The target is bacterial translation initiation factor IF-1: MAKEESFKFKAKVIDCLPGANFKVKLEDNGAIVNGVISGKIRKNNIKILMDDLVEIEISPYDLSKGRITFRYK

The starting nanobody, numbered sequentially along its chain, is: QVQLQESGGGLVQAGGSLRLSCAASGSIGSDYIAGWYRQAPGKEREFVAAIFTGDLTIYADSVKGRFTISRDNAKNTVYLQMNSLKPEDTAVYYCAVTLIDATSPQYWGQGTQVTVSS

Modelled complex:
């Protein structure tokens, strides 16, 4: 059976929203998705800011919101 | 409220093709994500394909190269072209639309049956 986990994309933060929510723009294609910080980001006290390059995981079973799991430099 | 209506399902022989349509009851604009999902008897619903803003598409590995998702925003309609159909593609196919706004509401269709005979 196919893996129904997440799809991972590099994205740039284009808007910071209340409640640690973000709009991000995918680097490869320009698609815009909403993201929320993951437990890893929170656990490591990583701040996500405008223009940060991040990895976002998107579950095909909840396309309304991805999870930001990594911040690149 | 947005209501979604699937059509185009039916019985087809293995190797055949079908095109599913998912029409929205009103204008949904261009800022939405649409997806197709399927559920076979005795199995959990599984992801098939999705189309994002800017027309990025993603596919389940099992359908990659055989299925194509597309849309026509002027008609408020999402499509799934299914080629090279196999008996294991037999399922009820559902479309879903998620609007991109502050609440990101998601809407589901009622499903359409696709049956692929060998």
């Amino acid at each position: 059976m196919a893996k129904e986990e997440s799809f991972k994309f590099k994205a740039k933060v284009i808007d910071c929203l209340p409640g640690a929510n973000f709009k991000v723009k995918l680097e490869d294609n320009g698609a815009i998705v909403n993201g929320v910080i993951s437990g890893k980001i929170r656990k490591n006290n990583i701040k996500i800011l405008m223009d940060d390059l991040v990895e976002i995981e998107i579950s095909p079973y909840d396309l309304s919101k991805g999870r930001i799991t990594f911040r690149y430099k | 409220q947005v209501q979604l209506q699937e059509s185009g399902g039916g019985l087809v022989q293995a190797g055949g093709s079908l095109r599913l349509s998912c029409a929205a009851s009103g204008s949904i604009g261009s800022d939405y994500i649409a997806g197709w999902y399927r559920q076979a008897p005795g199995k959990e619903r599984e992801f098939v394909a999705a189309i994002f803003t800017g027309d990025l598409t993603i596919y389940a590995d099992s359908v990659k190269g055989r299925f194509t998702i597309s849309r026509d925003n002027a008609k408020n309609t999402v499509y799934l072209q299914m080629n090279s159909l196999k008996p294991e593609d037999t399922a009820v196919y559902y479309c879903a639309v998620t609007l991109i706004d502050a609440t990101s509401p998601q809407y589901w269709g009622q499903g359409t049956q696709v049956t692929v005979s060998s």

Every structure here, and every gain, loss or tie, is a computational estimate rather than a measurement.

## Mutant 1

Problem: The binder's Thr53 hydrogen-bonds to the backbone of target Ile32, and its Ile58 rests against target Phe7. Does binding get worse or better with T53S+I58L?

Solution: Most likely neither, by prediction, so the starting design remains our template. Both contacts survive, probably because serine keeps the hydroxyl and leucine the hydrophobic bulk.

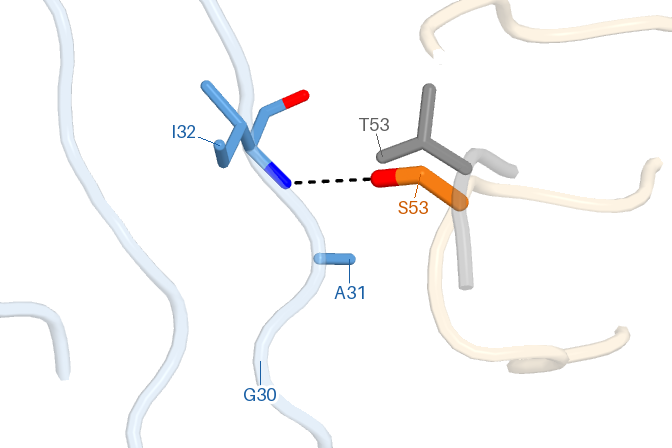
T53S, with the old side chain in gray, the new in orange, and target Gly30, Ala31 and Ile32 in blue. Throughout, dashed lines are the polar contacts of just the one model drawn; the description keeps to bonds found in a majority of the models.

## Mutant 2

Problem: Beside Thr53, the binder's Phe52 touches target Val33 and Ile58, while its Leu56 meets target Phe9 and Asn29. Is F52Y+T53S+L56D an improvement or a liability?

Solution: It is predicted to be neutral, and the template stays. The binder sits differently: Tyr52 meets target Phe7 and Phe9 and hydrogen-bonds to Asn29, Asp56 touches target Phe7, and Ser53 has no steady partner. The new contacts may offset those lost.

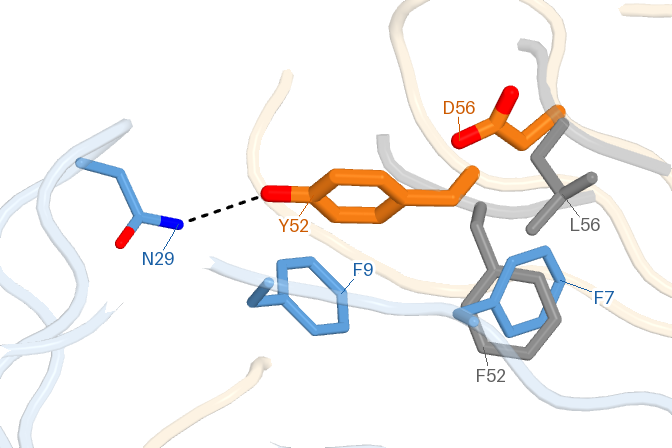
F52Y+L56D near target Phe7, Phe9 and Asn29, with the old binder laid onto the new pose.

## Mutant 3

Problem: Binder Ile58 lies against target Phe7, and binder Thr98 against target Ser64. Would I58R+T98A tend to improve or spoil binding?

Solution: It improves predicted binding and becomes the template. Arg58 spans target Phe7 and Phe9 and forms a salt bridge with Asp28, while Ala98 touches target Leu63 and Ser64. Either arginine's reach or alanine's compact fit could be responsible.

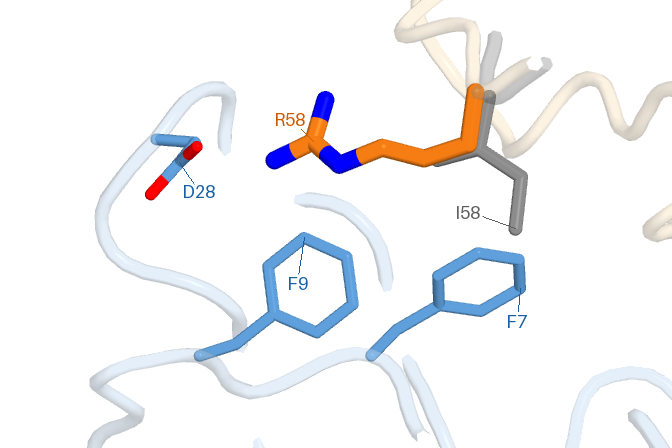
I58R beside target Phe7, Phe9 and Asp28.

## Mutant 4

Problem: Binder Ile33 contacts target Leu63, which binder Ala34 only grazes, and binder Ile100 leans on target Ile32. Is binding worse or better with I33V+A34I+I100F?

Solution: Far worse, by prediction. No reliable bound arrangement emerges, so contacts cannot tell us why. Added bulk at 34 or 100 is one possibility.

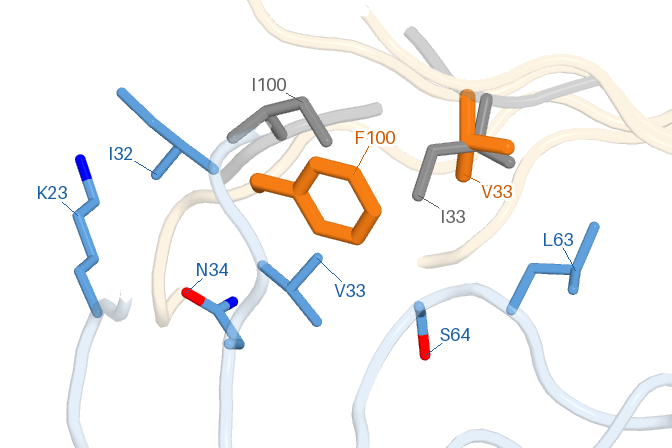
I33V+I100F with target Lys23, Ile32, Asn34 and Leu63.

## Mutant 5

Problem: Target Leu63 meets binder Ile33 and, faintly, binder Gly35. Does I33V+G35D help binding, or is it a liability?

Solution: It is a large predicted liability, leaving the binder's placement uncertain. A charge beside leucine may be costly, but I33V appears in both this mutant and the previous one, so it also remains suspect.

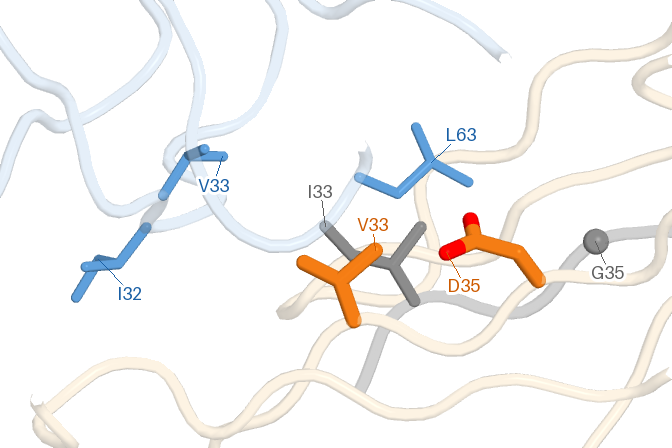
I33V+G35D with target Ile32, Val33 and Leu63.

## Mutant 6

Problem: Binder Thr53 now touches target Ala31 and has a backbone hydrogen bond with Asn29; binder Asp101 has one with target Asn34. Should T53L+D101Y improve or spoil binding?

Solution: It is expected to spoil it badly, and no convincing complex forms. Both mutations replace small polar side chains with larger ones, which may crowd this edge of the site.

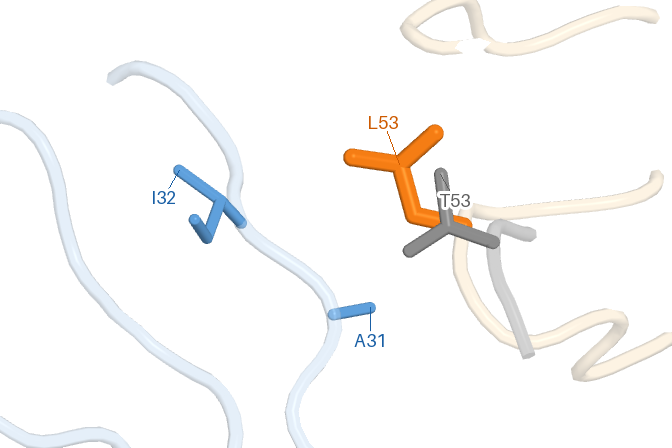
T53L next to target Ala31 and Ile32.

## Mutant 7

Problem: Binder Ala50 just brushes target Leu63. Can you tell whether binding gets worse or better with A50L?

Solution: Neither, in the model, so we keep the template. Leu50 reaches target Phe7, Pro60 and Leu63, but binder Phe52 loses Phe7. The larger side chain may simply trade one hydrophobic contact for another.

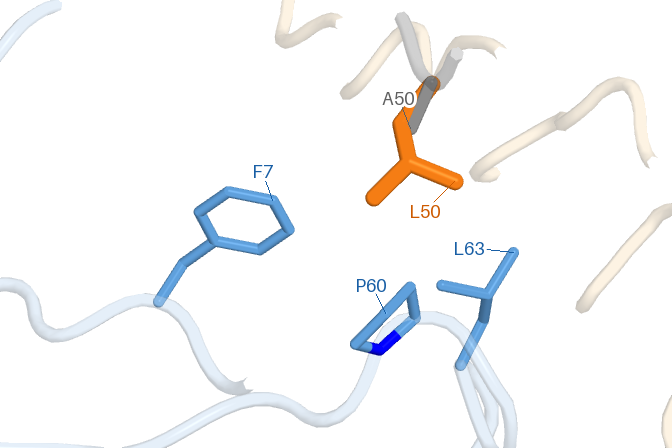
A50L among target Phe7, Pro60 and Leu63.

## Mutant 8

Problem: Binder Phe52 sits against target Phe7 and Phe9, and binder Gly54 makes a backbone hydrogen bond to target Asn29. Is F52P+G54V an asset or a liability?

Solution: A severe predicted liability, with no dependable pose. An aromatic ring is gone, and both new residues restrict the backbone, which could distort CDR2.

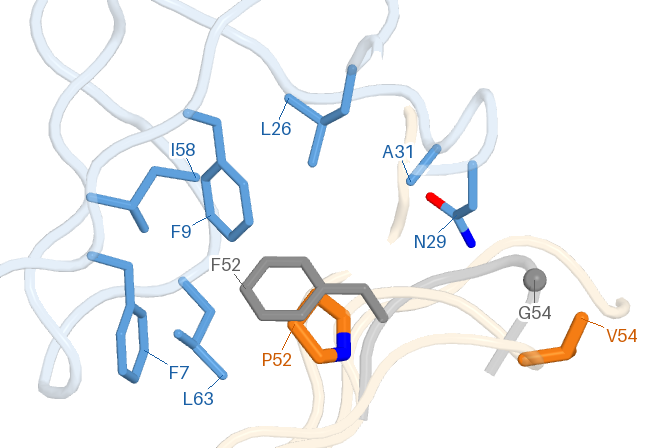
F52P+G54V laid onto the template's pose, near target Phe7, Phe9 and Asn29.

## Mutant 9

Problem: Now take binder Phe52 alone, still against target Phe7 and Phe9. Does F52N tend to improve or spoil binding?

Solution: It greatly spoils predicted binding, and the binder cannot be placed with confidence. This single mutation suggests that a small polar amide cannot replace a ring on such a hydrophobic surface.

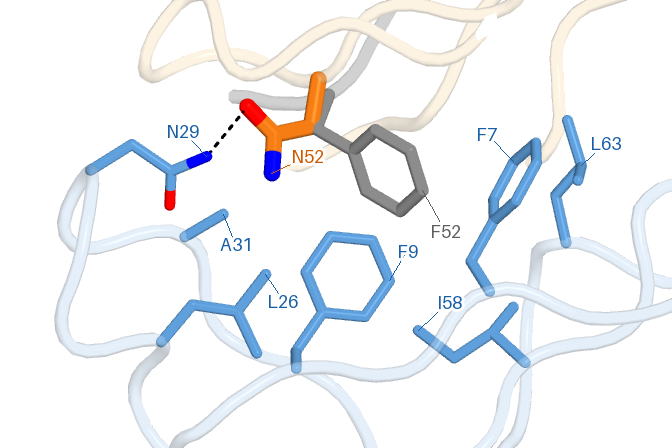
F52N with target Phe7, Phe9, Ala31 and Ile58.

## Mutant 10

Problem: Besides Phe52's aromatic contacts, the binder has Asp101, backbone-bonded to target Asn34, and Ala102, skimming target Leu17 and Asn34. Does binding get worse or better with F52Y+D101A+A102V?

Solution: Much worse, as computed, with no trustworthy complex to inspect. Tyr52 is tolerated in mutant 2, though in another pose, so we cannot separate its hydroxyl's effect from the CDR3 changes.

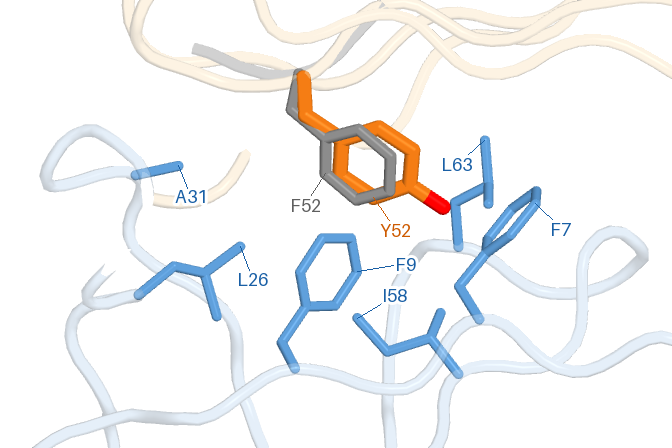
F52Y laid onto the template's pose, near target Phe7, Phe9 and Leu26.

## Mutant 11

Problem: Binder Leu56 touches target Phe9. Does L56F improve binding, or is it a liability?

Solution: It improves predicted binding and gives us a new template. Phe56 covers target Phe9 and Asn29, plausibly because a ring offers a broader face. Binder Gln106 gains a hydrogen bond to target Tyr61's backbone, although binder Phe52 leaves Phe9 and CDR2 loses its backbone bonds to Asn29.

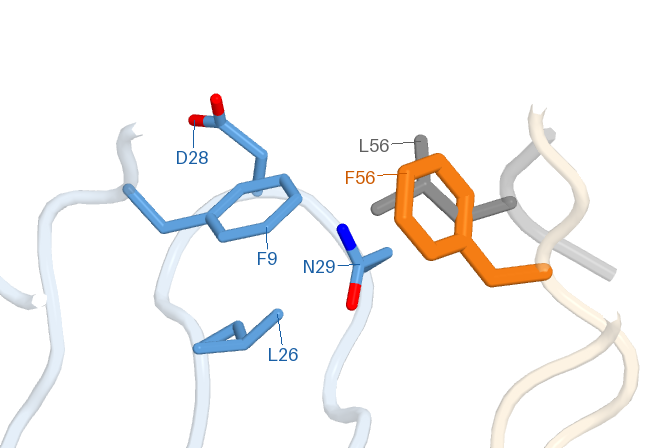
L56F beside target Phe9, Leu26, Asp28 and Asn29.

## Mutant 12

Problem: Binder Ile100 rests on target Lys23 and Ile32. Would you expect I100L to improve or spoil binding?

Solution: It seems to do neither in the model, and the template stands. Leu100 keeps target Ile32 and makes backbone hydrogen bonds with Lys23 and Asn34. The two isomers probably supply similar hydrophobic surface.

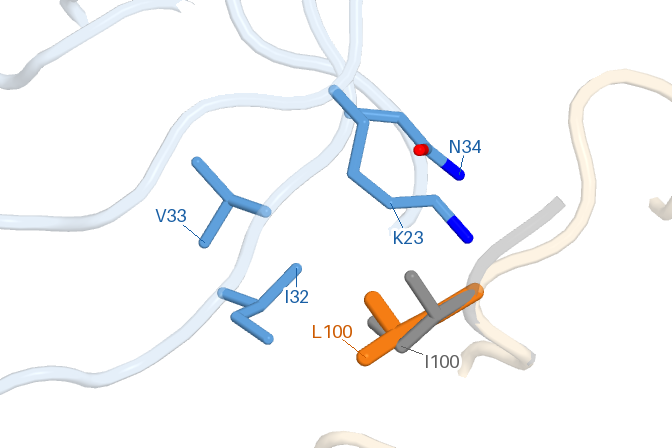
I100L with target Lys23, Ile32, Val33 and Asn34.

## Mutant 13

Problem: The binder's Phe56 covers target Phe9 and Asn29, its Arg58 target Phe7, and its Ile100 target Lys23 and Ile32. Is binding worse or better with F56L+R58L+I100L?

Solution: Far worse, by prediction. The leucines keep most of those partners, but binder Phe52 loses target Phe7, and binder Gln106 its bond to target Tyr61. Since I100L alone is neutral, suspicion falls on the CDR2 pair, one of which undoes the favorable L56F.

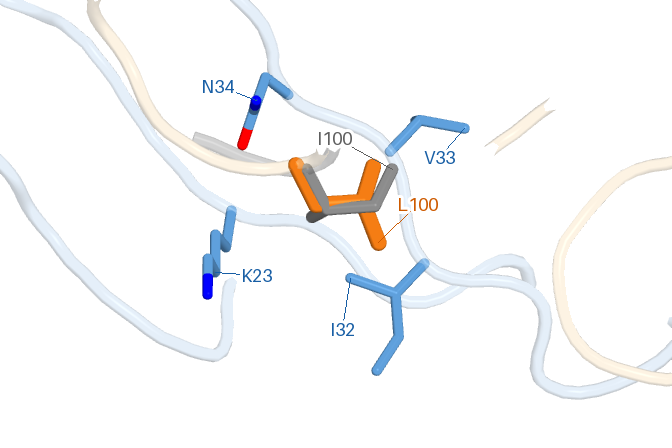
The I100L mutation near target Lys23, Ile32 and Asn34.

## Mutant 14

Problem: Binder Thr53 hydrogen-bonds to target Ile32's backbone, while binder Phe56 and Arg58 cover target Phe9, Asn29 and Phe7. Is T53I+F56L+R58Y a help or a liability?

Solution: A major predicted liability, without a credible pose. Losing the hydroxyl at 53 or the ring at 56 may matter, and Tyr58 cannot be cleared either.

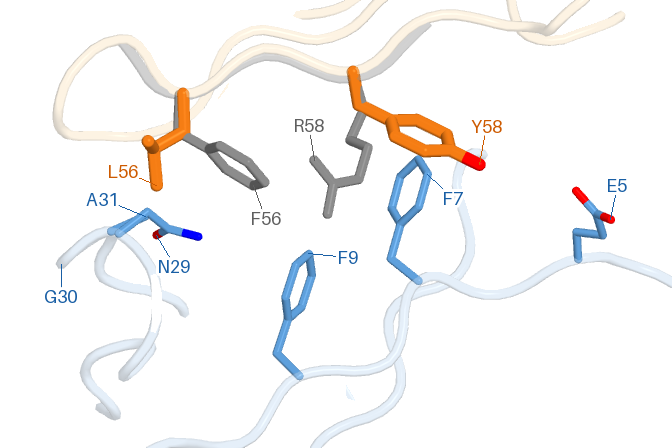
F56L+R58Y laid onto the template's pose, near target Glu5, Phe7, Phe9 and Asn29.

## Mutant 15

Problem: Binder Gln106 hydrogen-bonds to the target backbone at Tyr61 and Leu63. Does Q106G tend to improve or spoil binding?

Solution: Predicted binding falls sharply. Gly106 only grazes target Ser64. With no side chain to reach that loop's backbone, CDR3 probably loses an anchor.

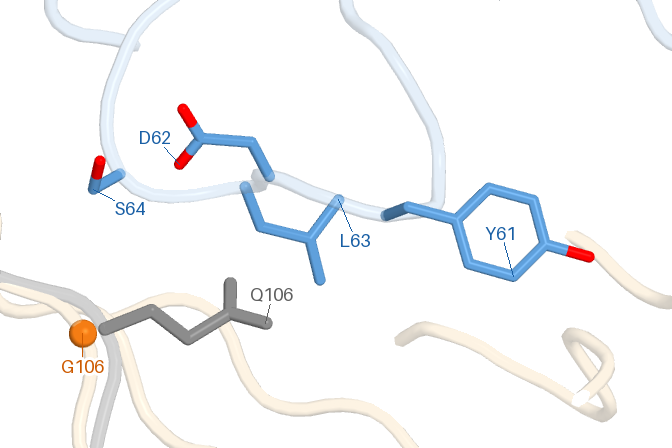
Q106G beside target Tyr61, Asp62, Leu63 and Ser64.

## Mutant 16

Problem: The binder's Ala50 brushes target Leu63, its Tyr59 has no steady target partner, and its Ile100 meets target Lys23 and Ile32. Does binding get worse or better with A50L+Y59S+I100L?

Solution: Better, by prediction, and all three enter the template. Leu50 contacts target Phe7, Pro60 and Leu63, Leu100 keeps target Ile32 and makes a backbone bond with Lys23, and Ser59 has no lasting contact. Each leucine was neutral alone, so Ser59 or the combination may matter; the contacts do not settle which.

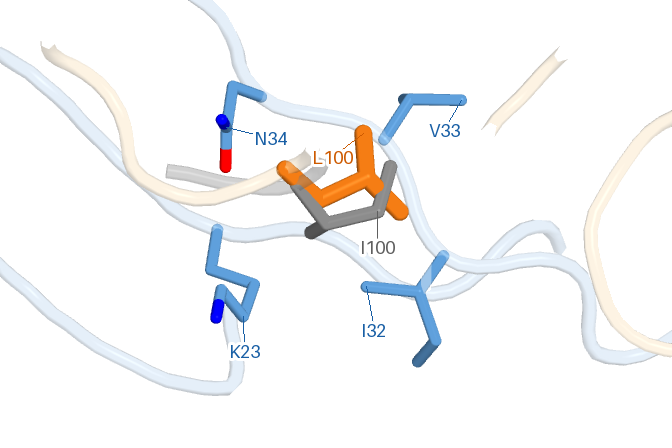
I100L against target Lys23, Ile32, Val33 and Asn34.

## Mutant 17

Problem: Binder Arg58 now lies across target Phe7 and Phe9, without its earlier salt bridge. Does R58I improve binding, or is it a liability?

Solution: It improves computed binding, so the starting residue returns to the template. Ile58 touches only target Phe7, which binder Leu50 releases. Contacts alone do not explain the gain; perhaps a compact hydrophobic residue suits this spot better than a flexible, unpaired charge.

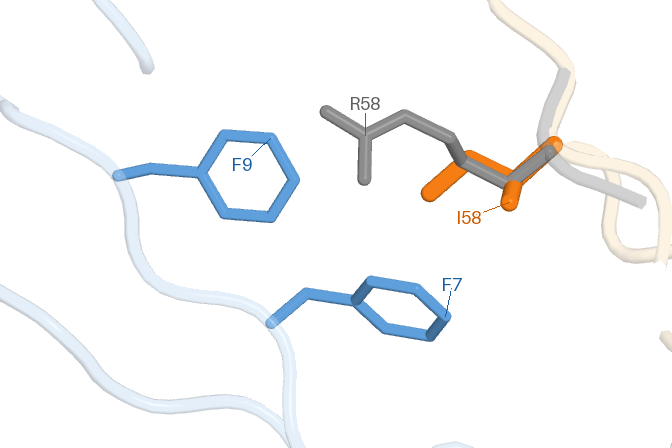
R58I beside target Phe7 and Phe9.

## Mutant 18

Problem: Binder Phe52 now meets target Ala31 and Val33, and binder Phe56 meets target Phe9, Asn29 and Ala31. Would F52L+F56M improve or spoil binding?

Solution: It is predicted to spoil it severely. Leu52 loses target Val33, and Met56 loses target Ala31. Both remain hydrophobic, so ring size and shape probably matter at one or both positions.

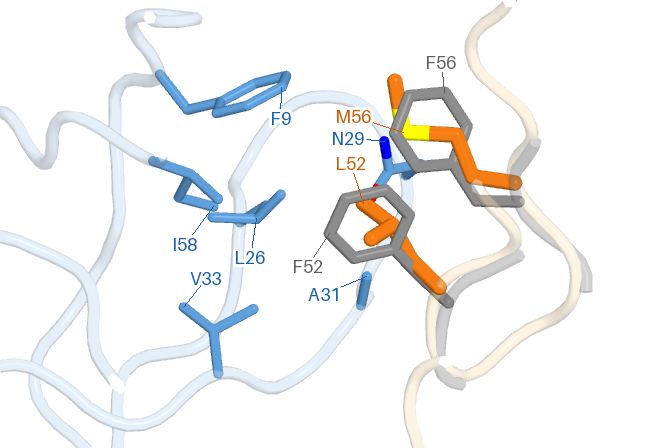
F52L+F56M with target Phe9, Asn29, Ala31 and Val33.

## Mutant 19

Problem: Binder Leu50 nestles against target Pro60 and Leu63, while binder Pro105 makes no steady target contact. Is binding worse or better with L50E+P105V?

Solution: Far worse, in the model. Glu50 keeps the same neighbors, and Val105 finds no partner. Burying a carboxylate against nonpolar residues is probably costly, though losing proline could also loosen CDR3.

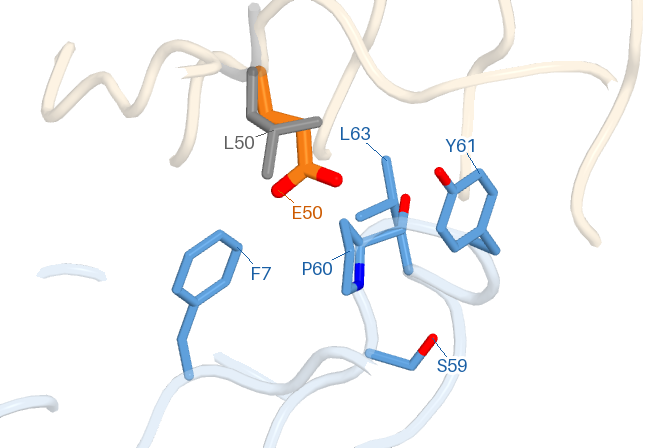
L50E among target Phe7, Pro60, Tyr61 and Leu63.

## What the target wants

The best design is mutant 17, which carries A50L+L56F+Y59S+T98A+I100L and is predicted to bind far better than the start, with a confidently modelled interface.

Its sequence is: QVQLQESGGGLVQAGGSLRLSCAASGSIGSDYIAGWYRQAPGKEREFVALIFTGDFTISADSVKGRFTISRDNAKNTVYLQMNSLKPEDTAVYYCAVALLDATSPQYWGQGTQVTVSS

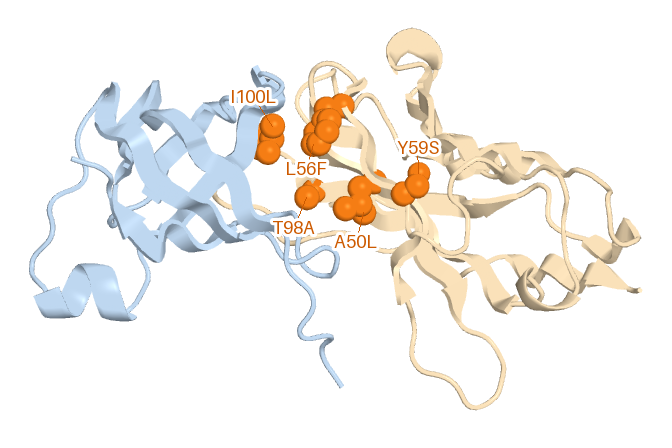
The whole final complex, with the target pale blue, the binder pale orange, and side chains that differ from the start as orange spheres.

The predictions favor a largely hydrophobic CDR2 over the target's strands: Phe52 on target Ala31 and Val33, Phe56 on target Phe9, Asn29 and Ala31, and Ile58 on target Phe7. At binder position 53, a small hydroxyl side chain can bond to target Ile32's backbone, while leucine or isoleucine at 100 covers that residue's side chain.

The target loop from Pro60 to Ser64 is the other anchor. Binder Ile33, Leu50 and Ala98 give its Leu63 nonpolar company, and binder Gln106 hydrogen-bonds to its backbone. Framework Tyr37 and Phe47 also hold this loop, though no mutant tests them.

The predictions most directly disfavor a small polar residue at binder position 52 and the loss of Gln106's side chain. With less certainty, because those mutations come in groups, they also argue against acidic residues at 35 or 50, larger hydrophobic residues at 53, and replacing the rings at 52 and 56 with nonaromatic side chains.